# Nanobody substitutions against 2-deoxy-D-gluconate 3-dehydrogenase

Target, bacterial 2-deoxy-D-gluconate 3-dehydrogenase: MDYKNMMDFRGKSVLITGGTGGIGGELARAFASCGAKVAITGRNMEAAKAVLADCRALNAEACFVSCDLLKTESIPTMVAECIDRLGRIDILCNHAGFNNRKPALEYTESEWDRLLDVDLKAVFFTAAAVARRMVDNGVRGKIINTSSVSSARGHKNLAAYAAAKGGIRQLTKVLAHEWAEYGINVNAVAPGYVVTPQTERYLSDQATRDKLLAHIPLARFGRPCDVAATALFLASEGASYITGQTVFVEGGRLID

Starting nanobody, numbered sequentially along the chain: QVQLVESGGALVQPGGSLRLSCAASGFTLSNSFLRWYRQAPGKEREWVAGMNGDTGVTSYEDSVKGRFTISRDDARNTVYLQMNSLKPEDTAVYYCNVYFGIDYWGQGTQVTVSS

Computed backbone of the complex, before any changes:
């Protein structure tokens, strides 16, 4: 094993769902900084421009492929376009998702369906579409799903989100088992409280901040790079014997 | 503590030029991505130009390529946007942004291109 060069992704192509900002944008930059070709997906090209520019300034080939993950039938088409642009997909970062914090008794069926369709259903069908192409092309690839500390801890107002992220944790095990015969590793990263554009307002409220930090042994919120570093490792050849695992990146929040 | 302060926004005629400045404090420009965004009335904020803080490699949105230039002065810890051949479509509030693990934003400076 060339331990010093384990994070060399030259010749590898990475697809990142939800790669337009926050943790997803940092995943794109992290793989680009290590020599990978990067495709990011989303609904809005404008939101992707800064991340694409950063990747290209790191001397990486980078592209955007439009996809509405609520339209399951469009997922295989998006994957095909990514392969046309990149030549292949070696690594999938299945990161797209959103949250809708709301008391369980106030949740509507349509709010539930929408969250589950993006955060769980689309994760499965994207993984399946990518794995099919890996199998057909003999690619011994890596799939990294984004779960959450909410897959392991029942926080108030997160019923649909926790169900989706718990579902991802179990899907990771099942897909790892089924796709092991193809040499495909399937793992998850599970972030805690990470400062992103999407979380900034919630985490900047002083009462909320003090309350949350009291339960984090490392005494800070995570940064997108804290999550991306773990994803890079799980995508590396150094992680080839790791499959079906969820790695929590949460500052010690879960240990008590 | 990171602070970004933009200046240089003005009213200019079509075809004119303007240079925006972004004075940074609380960090060095290395290990970051330096960016300019703009937001026209009623529209979403859009990325305009960027620079890798380590290598100096630049990139531009297609509509401004060849007209706008991002640069920096390390001695003054300042990022610039030189805007040439200005068009009415360039009218917006321009924001300095530095990405260093998270996004830091300035308050913005108004550029108006009008006859």
């Amino acid at each position: 094993m060339d331990y010093k060069n384990m994070m060399d992704f030259r010749g590898k192509s990475v697809l990142i769902t939800g790669g337009t900002g926050g943790i997803g944008g940092e995943l794109a930059r992290a793989f680009a900084s290590c020599g990978a070709k990067v495709a990011i997906t989303g609904r809005n090209m404008e939101a992707a421009k800064a991340v694409l520019a950063d990747c290209r300034a790191l001397n990486a080939e980078a592209c955007f492929v439009s996809c509405d993950l609520l339209k399951t039938e469009s997922i295989p088409t998006m994957v095909a376009e990514c392969i046309d642009r990149l030549g292949r997909i070696d690594i999938l970062c299945n990161h797209a998702g959103f949250n809708n914090r709301k008391p369980a008794l106030e949740y509507t069926e349509s709010e539930w369906d929408r969250l589950l369709d993006v955060d769980l259903k689309a994760v499965f069908f994207t993984a399946a579409a990518v794995a099919r192409r890996m199998v057909d092309n003999g690619v011994r690839g890596k799939i990294i799903n984004t779960s959450s500390v909410s897959s392991a801890r029942g926080h108030k107002n997160l019923a649909a989100y926790a169900a989706a992220k718990g579902g991802i944790r179990q899907l990771t095990k099942v897909l790892a088992h089924e796709w092991a015969e193809y040499g495909i590793n399937v793992n998850a990263v599970a972030p805690g409280y990470v400062v992103t554009p999407q979380t900034e307002r919630y985490l900047s409220d002083q009462a909320t901040r003090d309350k949350l930090l009291a339960h984090i042994p490392l005494a800070r919120f995570g940064r997108p790079c804290d999550v991306a570093a773990t994803a890079l490792f799980l995508a590396s050849e150094g992680a080839s014997y790791i499959t079906g695992q969820t790695v929590f990146v949460e500052g010690g929040r879960l240990i008590d | 503590q990171v602070q970004l302060v933009e200046s240089g926004g003005a009213l200019v005629q079509p075809g004119g030029s303007l240079r925006l400045s972004c004075a940074a404090s609380g960090f060095t420009l290395s290990n970051s991505f330096l960016r300019w965004y703009r937001q026209a009335p009623g529209k979403e904020r859009e990325w305009v130009a960027g620079m890798n803080g380590d290598t100096g490699v630049t990139s531009y949105e297609d509509s401004v390529k060849g007209r706008f230039t991002i640069s920096r002065d390390d001695a003054r810890n300042t990022v610039y946007l030189q805007m040439n051949s200005l068009k009415p479509e360039d009218t917006a509030v321009y924001y300095c942004n530095v990405y260093f693990g998270i996004d830091y934003w300035g308050q913005g400076t108004q550029v108006t291109v009008s006859s």

All structures and binding outcomes described here were computational predictions, and none was measured.

## 1. V57A and T58S

The first mutant shortened two CDR2 residues: V57, which rested against the target's A57, and T58, which had no stable contact. It was superior to the starting design by the score and became the running best. The nanobody's new A57 still met the target's A57, S58 made no lasting contact, and nanobody N52 now also packed against that target alanine. A smaller neighbor may have let N52 settle closer, although the substitutions were not tested separately.

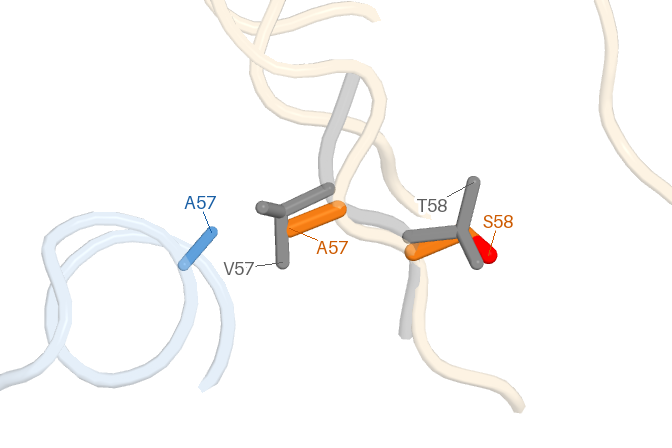
V57A and T58S near target A57, with old side chains in gray, new ones in orange and target residues in blue. These views use one predicted model apiece and draw its polar contacts as dashes; a bond that most other predictions lack is treated as absent in the text.

## 2. I102E

In CDR3, I102E replaced an isoleucine that lay against target V195 and P224. The predicted effect was negative, and the running best was retained. E102 only grazed V195 and no longer reached P224, probably because a charged carboxylate was a poor partner for these nonpolar side chains.

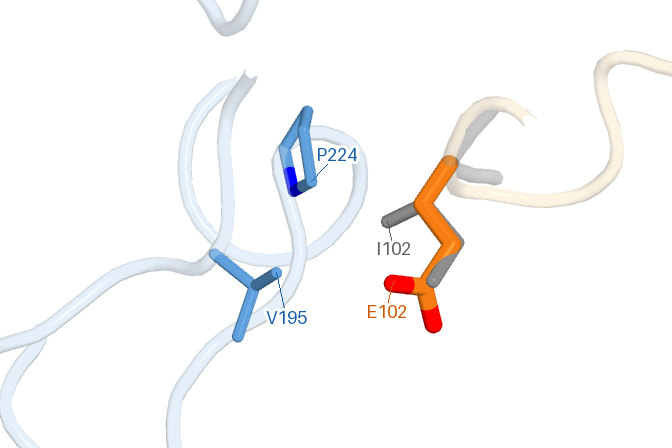
I102E beside target V195 and P224.

## 3. R35G, N52L and Y99Q

Nanobody R35 in CDR1 had formed a salt bridge with target D54 and packed against A50, while lying near the similarly charged R29. N52 had hydrogen-bonded to the backbone of target A57, and Y99 in CDR3 had both packed against and hydrogen-bonded to target E26 and R29.

With all three replaced, the mutant was far less likely to bind, by the model, and was discarded. No reliable binding arrangement emerged. Losing several polar anchors and an aromatic ring at once was a plausible cause, but their shares could not be separated.

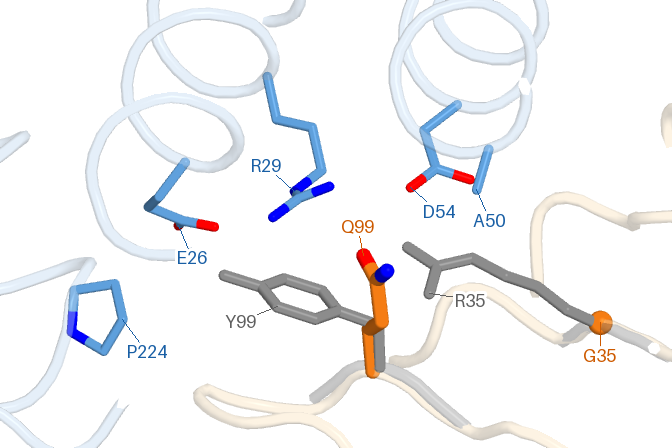
Y99Q and R35G overlaid on the earlier design's pose, with target E26, R29, A50, D54 and P224.

## 4. F33K, R35F and T55E

This mutant altered F33 in CDR1, whose ring lay against target R29, D54 and L58, along with R35, the partner of target D54, and T55, which only brushed target A57. The modelled interface deteriorated sharply, leaving the running best unchanged. The nanobody could not be placed with confidence. Lysine may have been repelled by target R29, and phenylalanine offered D54 neither a charge nor a hydrogen bond.

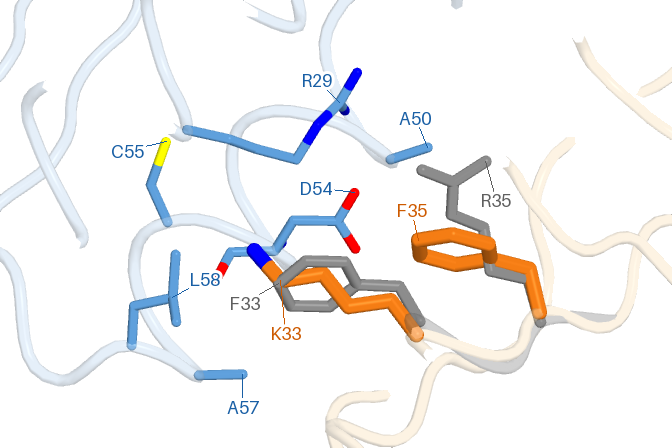
F33K and R35F superimposed on the earlier design's pose, near target R29, A50, D54 and L58.

## 5. F33N, N52D and A57T

These substitutions removed the F33 ring from target R29, D54 and L58 and changed the nanobody's N52 and A57, both in contact with the target's A57. The combination was expected to reduce affinity greatly and was dropped. Its position on the target was uncertain. Asparagine probably could not replace the ring's broad surface, and aspartate, unlike the original N52, had no side-chain hydrogen to donate to a backbone carbonyl.

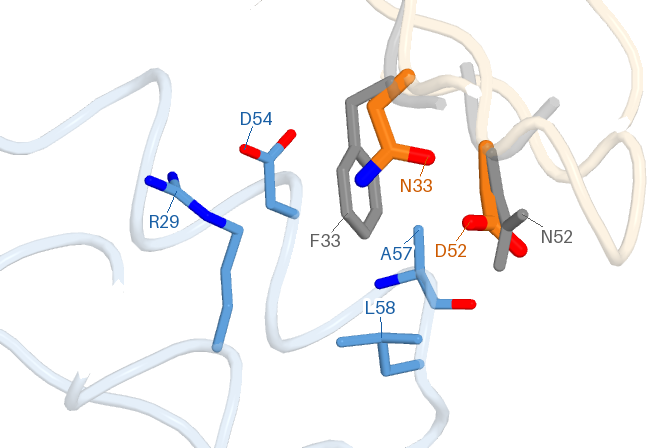
F33N and N52D overlaid on the earlier design's pose, with target R29, D54, A57 and L58.

## 6. R35I

R35I alone exchanged the arginine that contacted target A50 and D54 for a branched hydrocarbon. The mutant was far inferior by the score and was not kept. This single substitution was enough to leave the model without a dependable complex. Isoleucine would also have removed any repulsion from target R29, so the result suggested that a polar partner for D54 mattered more.

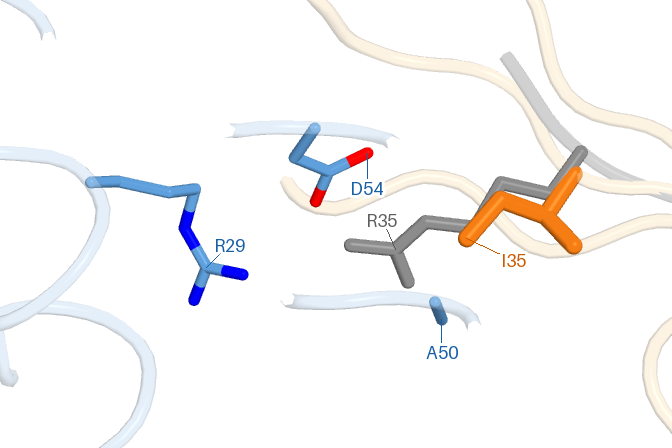
R35I on the earlier design's pose, beside target R29, A50 and D54.

## 7. F33N and R35F

Two CDR1 substitutions recurred as a pair, replacing the ring that covered target R29, D54 and L58 and the arginine that paired with D54. The predicted effect was strongly negative, and the running best stood. Again no convincing pose was found. The lost partner for D54 might have been sufficient explanation, so the separate cost of F33N remained unknown.

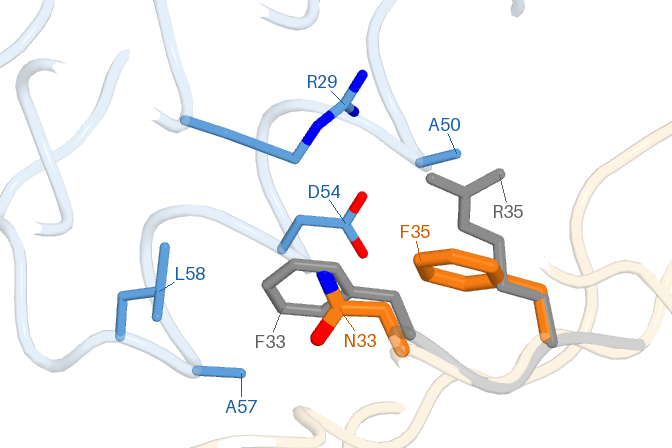
F33N and R35F superimposed on the earlier design's pose, with target R29, A50, D54, A57 and L58.

## 8. N52P, S59V and Y99L

Nanobody N52 and Y99 had supplied hydrogen bonds to the target's A57 backbone and to its E26 and R29, respectively, whereas S59 in CDR2 scarcely reached target A53. By the model, this mutant was much less likely to bind, and it was set aside. No trustworthy complex was obtained. Neither proline nor leucine could reproduce those hydrogen bonds, and proline may have distorted CDR2. Any effect of S59V could not be distinguished.

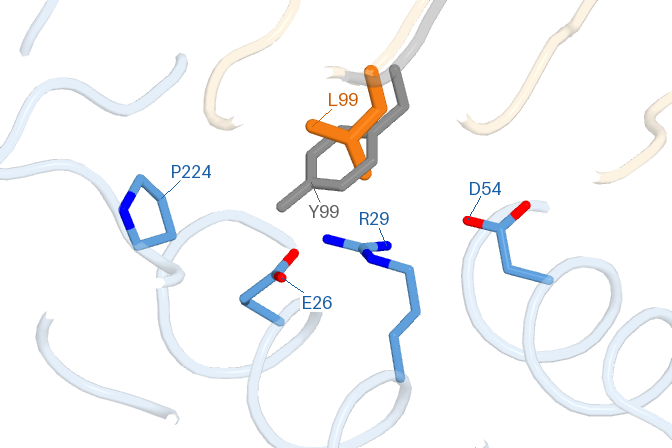
Y99L with target E26, R29, D54 and P224.

## 9. T55S, S59V and I102L

Before substitution, nanobody T55 and S59 had made only marginal contact with target A57 and A53, respectively, and I102 had rested on target V195 and P224. The modelled interface improved greatly, and this mutant became the running best.

V59 packed against target A53, R56 and A57, while S55 remained peripheral and L102 kept V195 but not P224. The added nonpolar contact between valine and the target helix was the likeliest source of the gain, though no mutant isolated it.

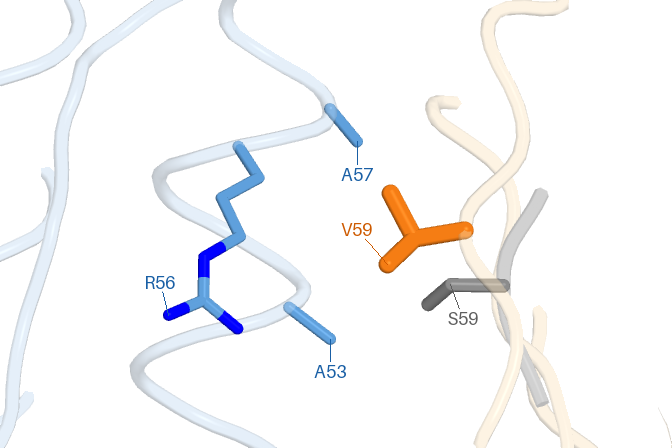
S59V beside target A53, R56 and A57.

## 10. S55A, V59P and L102N

The same positions were changed again: S55 at the fringe of target A57, V59 against target A53, R56 and A57, and L102 against target V195. A large reduction in affinity was expected, so mutant 9 remained the running best. The model could not settle on a binding mode. Proline may have disrupted the backbone around position 59, and asparagine was probably too polar for V195.

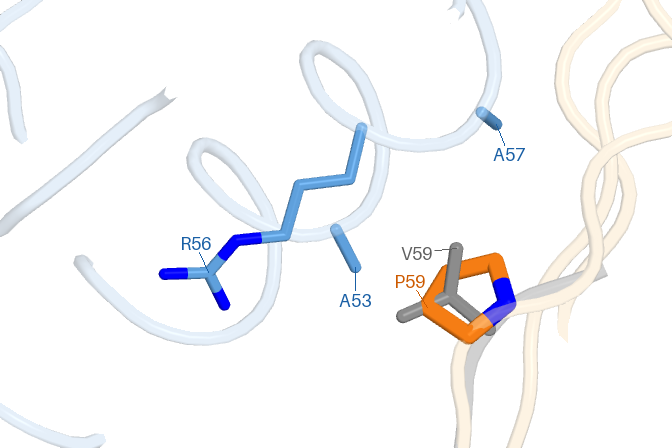
V59P with target A53, R56 and A57.

## 11. R35H

R35H replaced the arginine that packed against target A50 and formed a salt bridge with D54, close to the positive charge of R29. The predicted effect was positive, and the mutant became the running best.

H35 kept the A50 contact and hydrogen-bonded to D54, and the like-charge pairing with R29 disappeared. A mostly neutral histidine could plausibly satisfy the aspartate without repelling the neighboring target arginine. This reading also fitted the mutants with glycine, phenylalanine or isoleucine here, none of which had a side chain able to hydrogen-bond to D54.

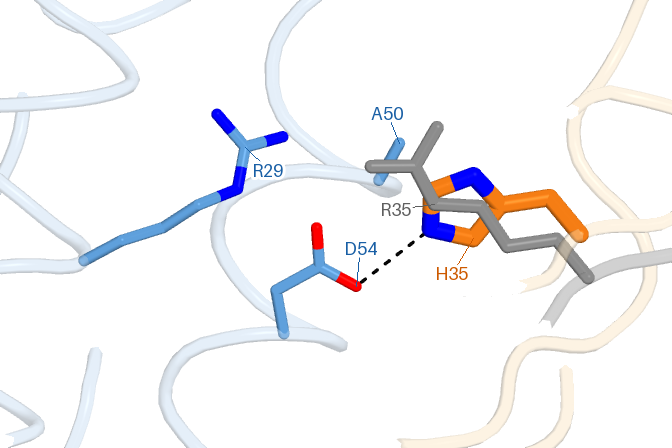
R35H beside target R29, A50 and D54.

## 12. D103G

D103G removed a CDR3 side chain that only skimmed target P197. The mutant was about equal by the score and was not adopted. G103 had no persistent target contact, suggesting that the aspartate had contributed little.

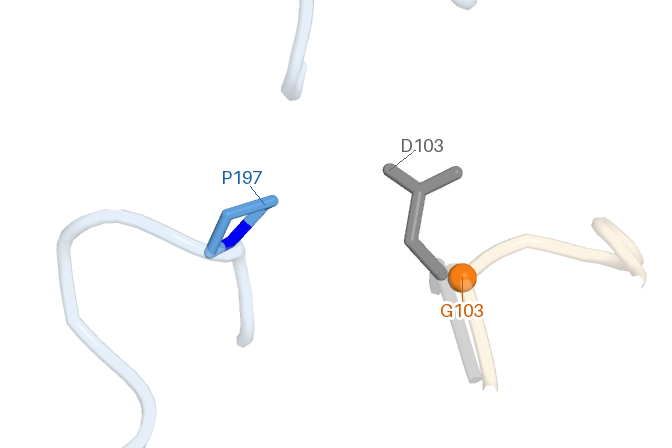
D103G near target P197.

## 13. H35R, V59S and L102T

In the running best, H35 contacted target A50 and D54, V59 lay against target A53 and A57, and L102 against target V195 and T196. Replacing all three made the modelled interface deteriorate markedly, and the mutant was rejected.

R35 regained its salt bridge with D54 but also its proximity to R29, while S59 and T102 made only glancing contact with A53 and V195, respectively. The first substitution reversed the gain of mutant 11, and weaker nonpolar packing at the other two sites probably added to the loss.

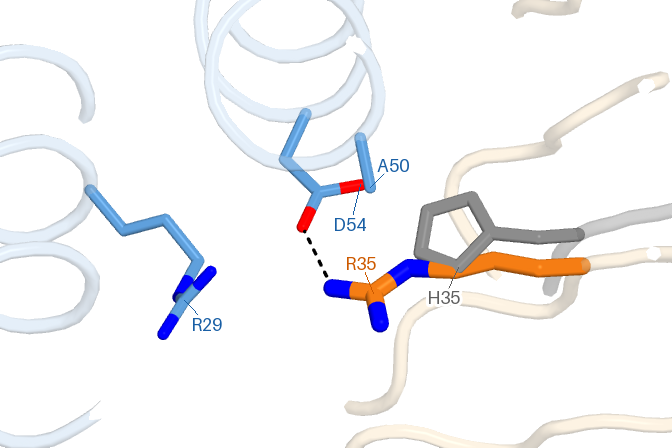
H35R with target R29, A50 and D54.

## 14. V59I and D103N

V59I enlarged the residue lying on target A53 and A57, and D103N neutralized the aspartate at the edge of target P197. Predicted affinity was essentially unchanged, and the running best was kept. I59 reached target R56 as well as both alanines, while N103 stayed marginal. The extra contact brought no evident benefit, suggesting that valine already covered this patch adequately.

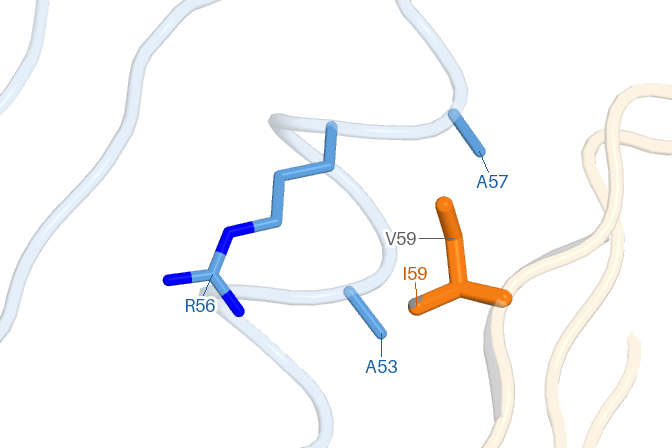
V59I beside target A53, R56 and A57.

## 15. D103T

D103T put threonine in place of the aspartate that lightly touched target P197. By the model, the mutant was about as likely to bind as the running best, and it was not carried forward. T103 touched P197 just as lightly, consistent with a position that had little role at the interface.

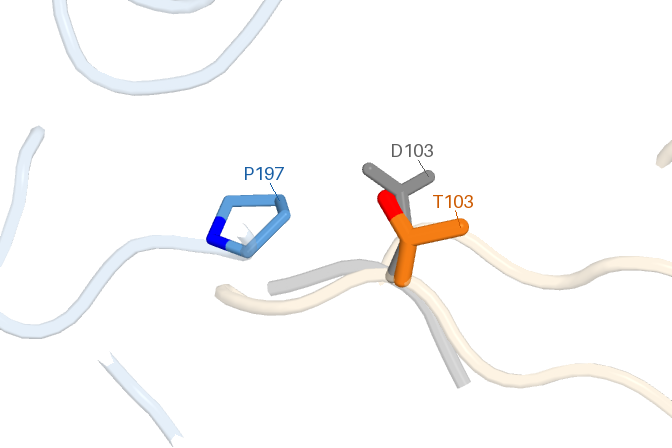
D103T near target P197.

## Final design and target preferences

Mutant 11 was the best design overall, carrying R35H, T55S, V57A, T58S, S59V and I102L. Its interface was predicted with confidence, and it was far superior to the starting nanobody by the score.

Final sequence: QVQLVESGGALVQPGGSLRLSCAASGFTLSNSFLHWYRQAPGKEREWVAGMNGDSGASVYEDSVKGRFTISRDDARNTVYLQMNSLKPEDTAVYYCNVYFGLDYWGQGTQVTVSS

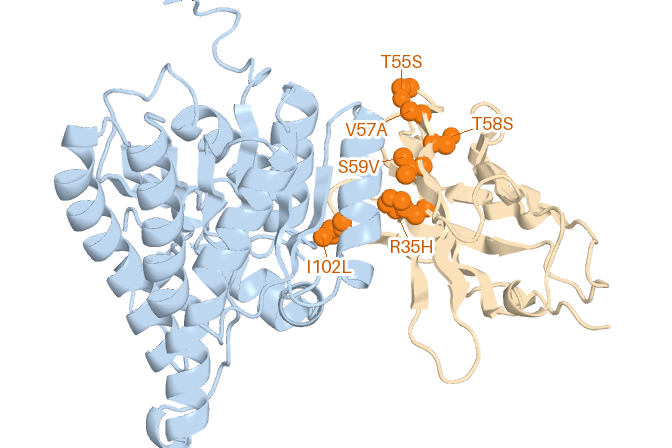
The final complex, with the target in pale blue, the nanobody in pale orange and side chains that differ from the start as orange spheres.

The predictions favored a nanobody that covered the target's helical surface from E46 to L58 with nonpolar side chains while satisfying nearby polar groups. Position 35 called for a hydrogen-bond donor to target D54, with histidine preferred to arginine, probably because target R29 lay close. Valine or isoleucine at position 59 suited target A53 and A57, and leucine or isoleucine at position 102 suited target V195. Position 103 tolerated every residue tried.

The favored design also kept F33 against target R29, D54 and L58, N52 bonded to the target's A57 backbone, and Y99 against target E26 and R29. These three were replaced only in combinations, all strongly disfavored, so their individual importance was inferred. Framework W47, on target K49, A50 and A53, and E61, paired with target K49, contributed contacts but were never varied.

The clearest features to avoid were a nonpolar residue at position 35 and a negative charge at position 102. Proline in CDR2 and small polar residues at position 102 were also suspect, although they appeared only alongside other substitutions.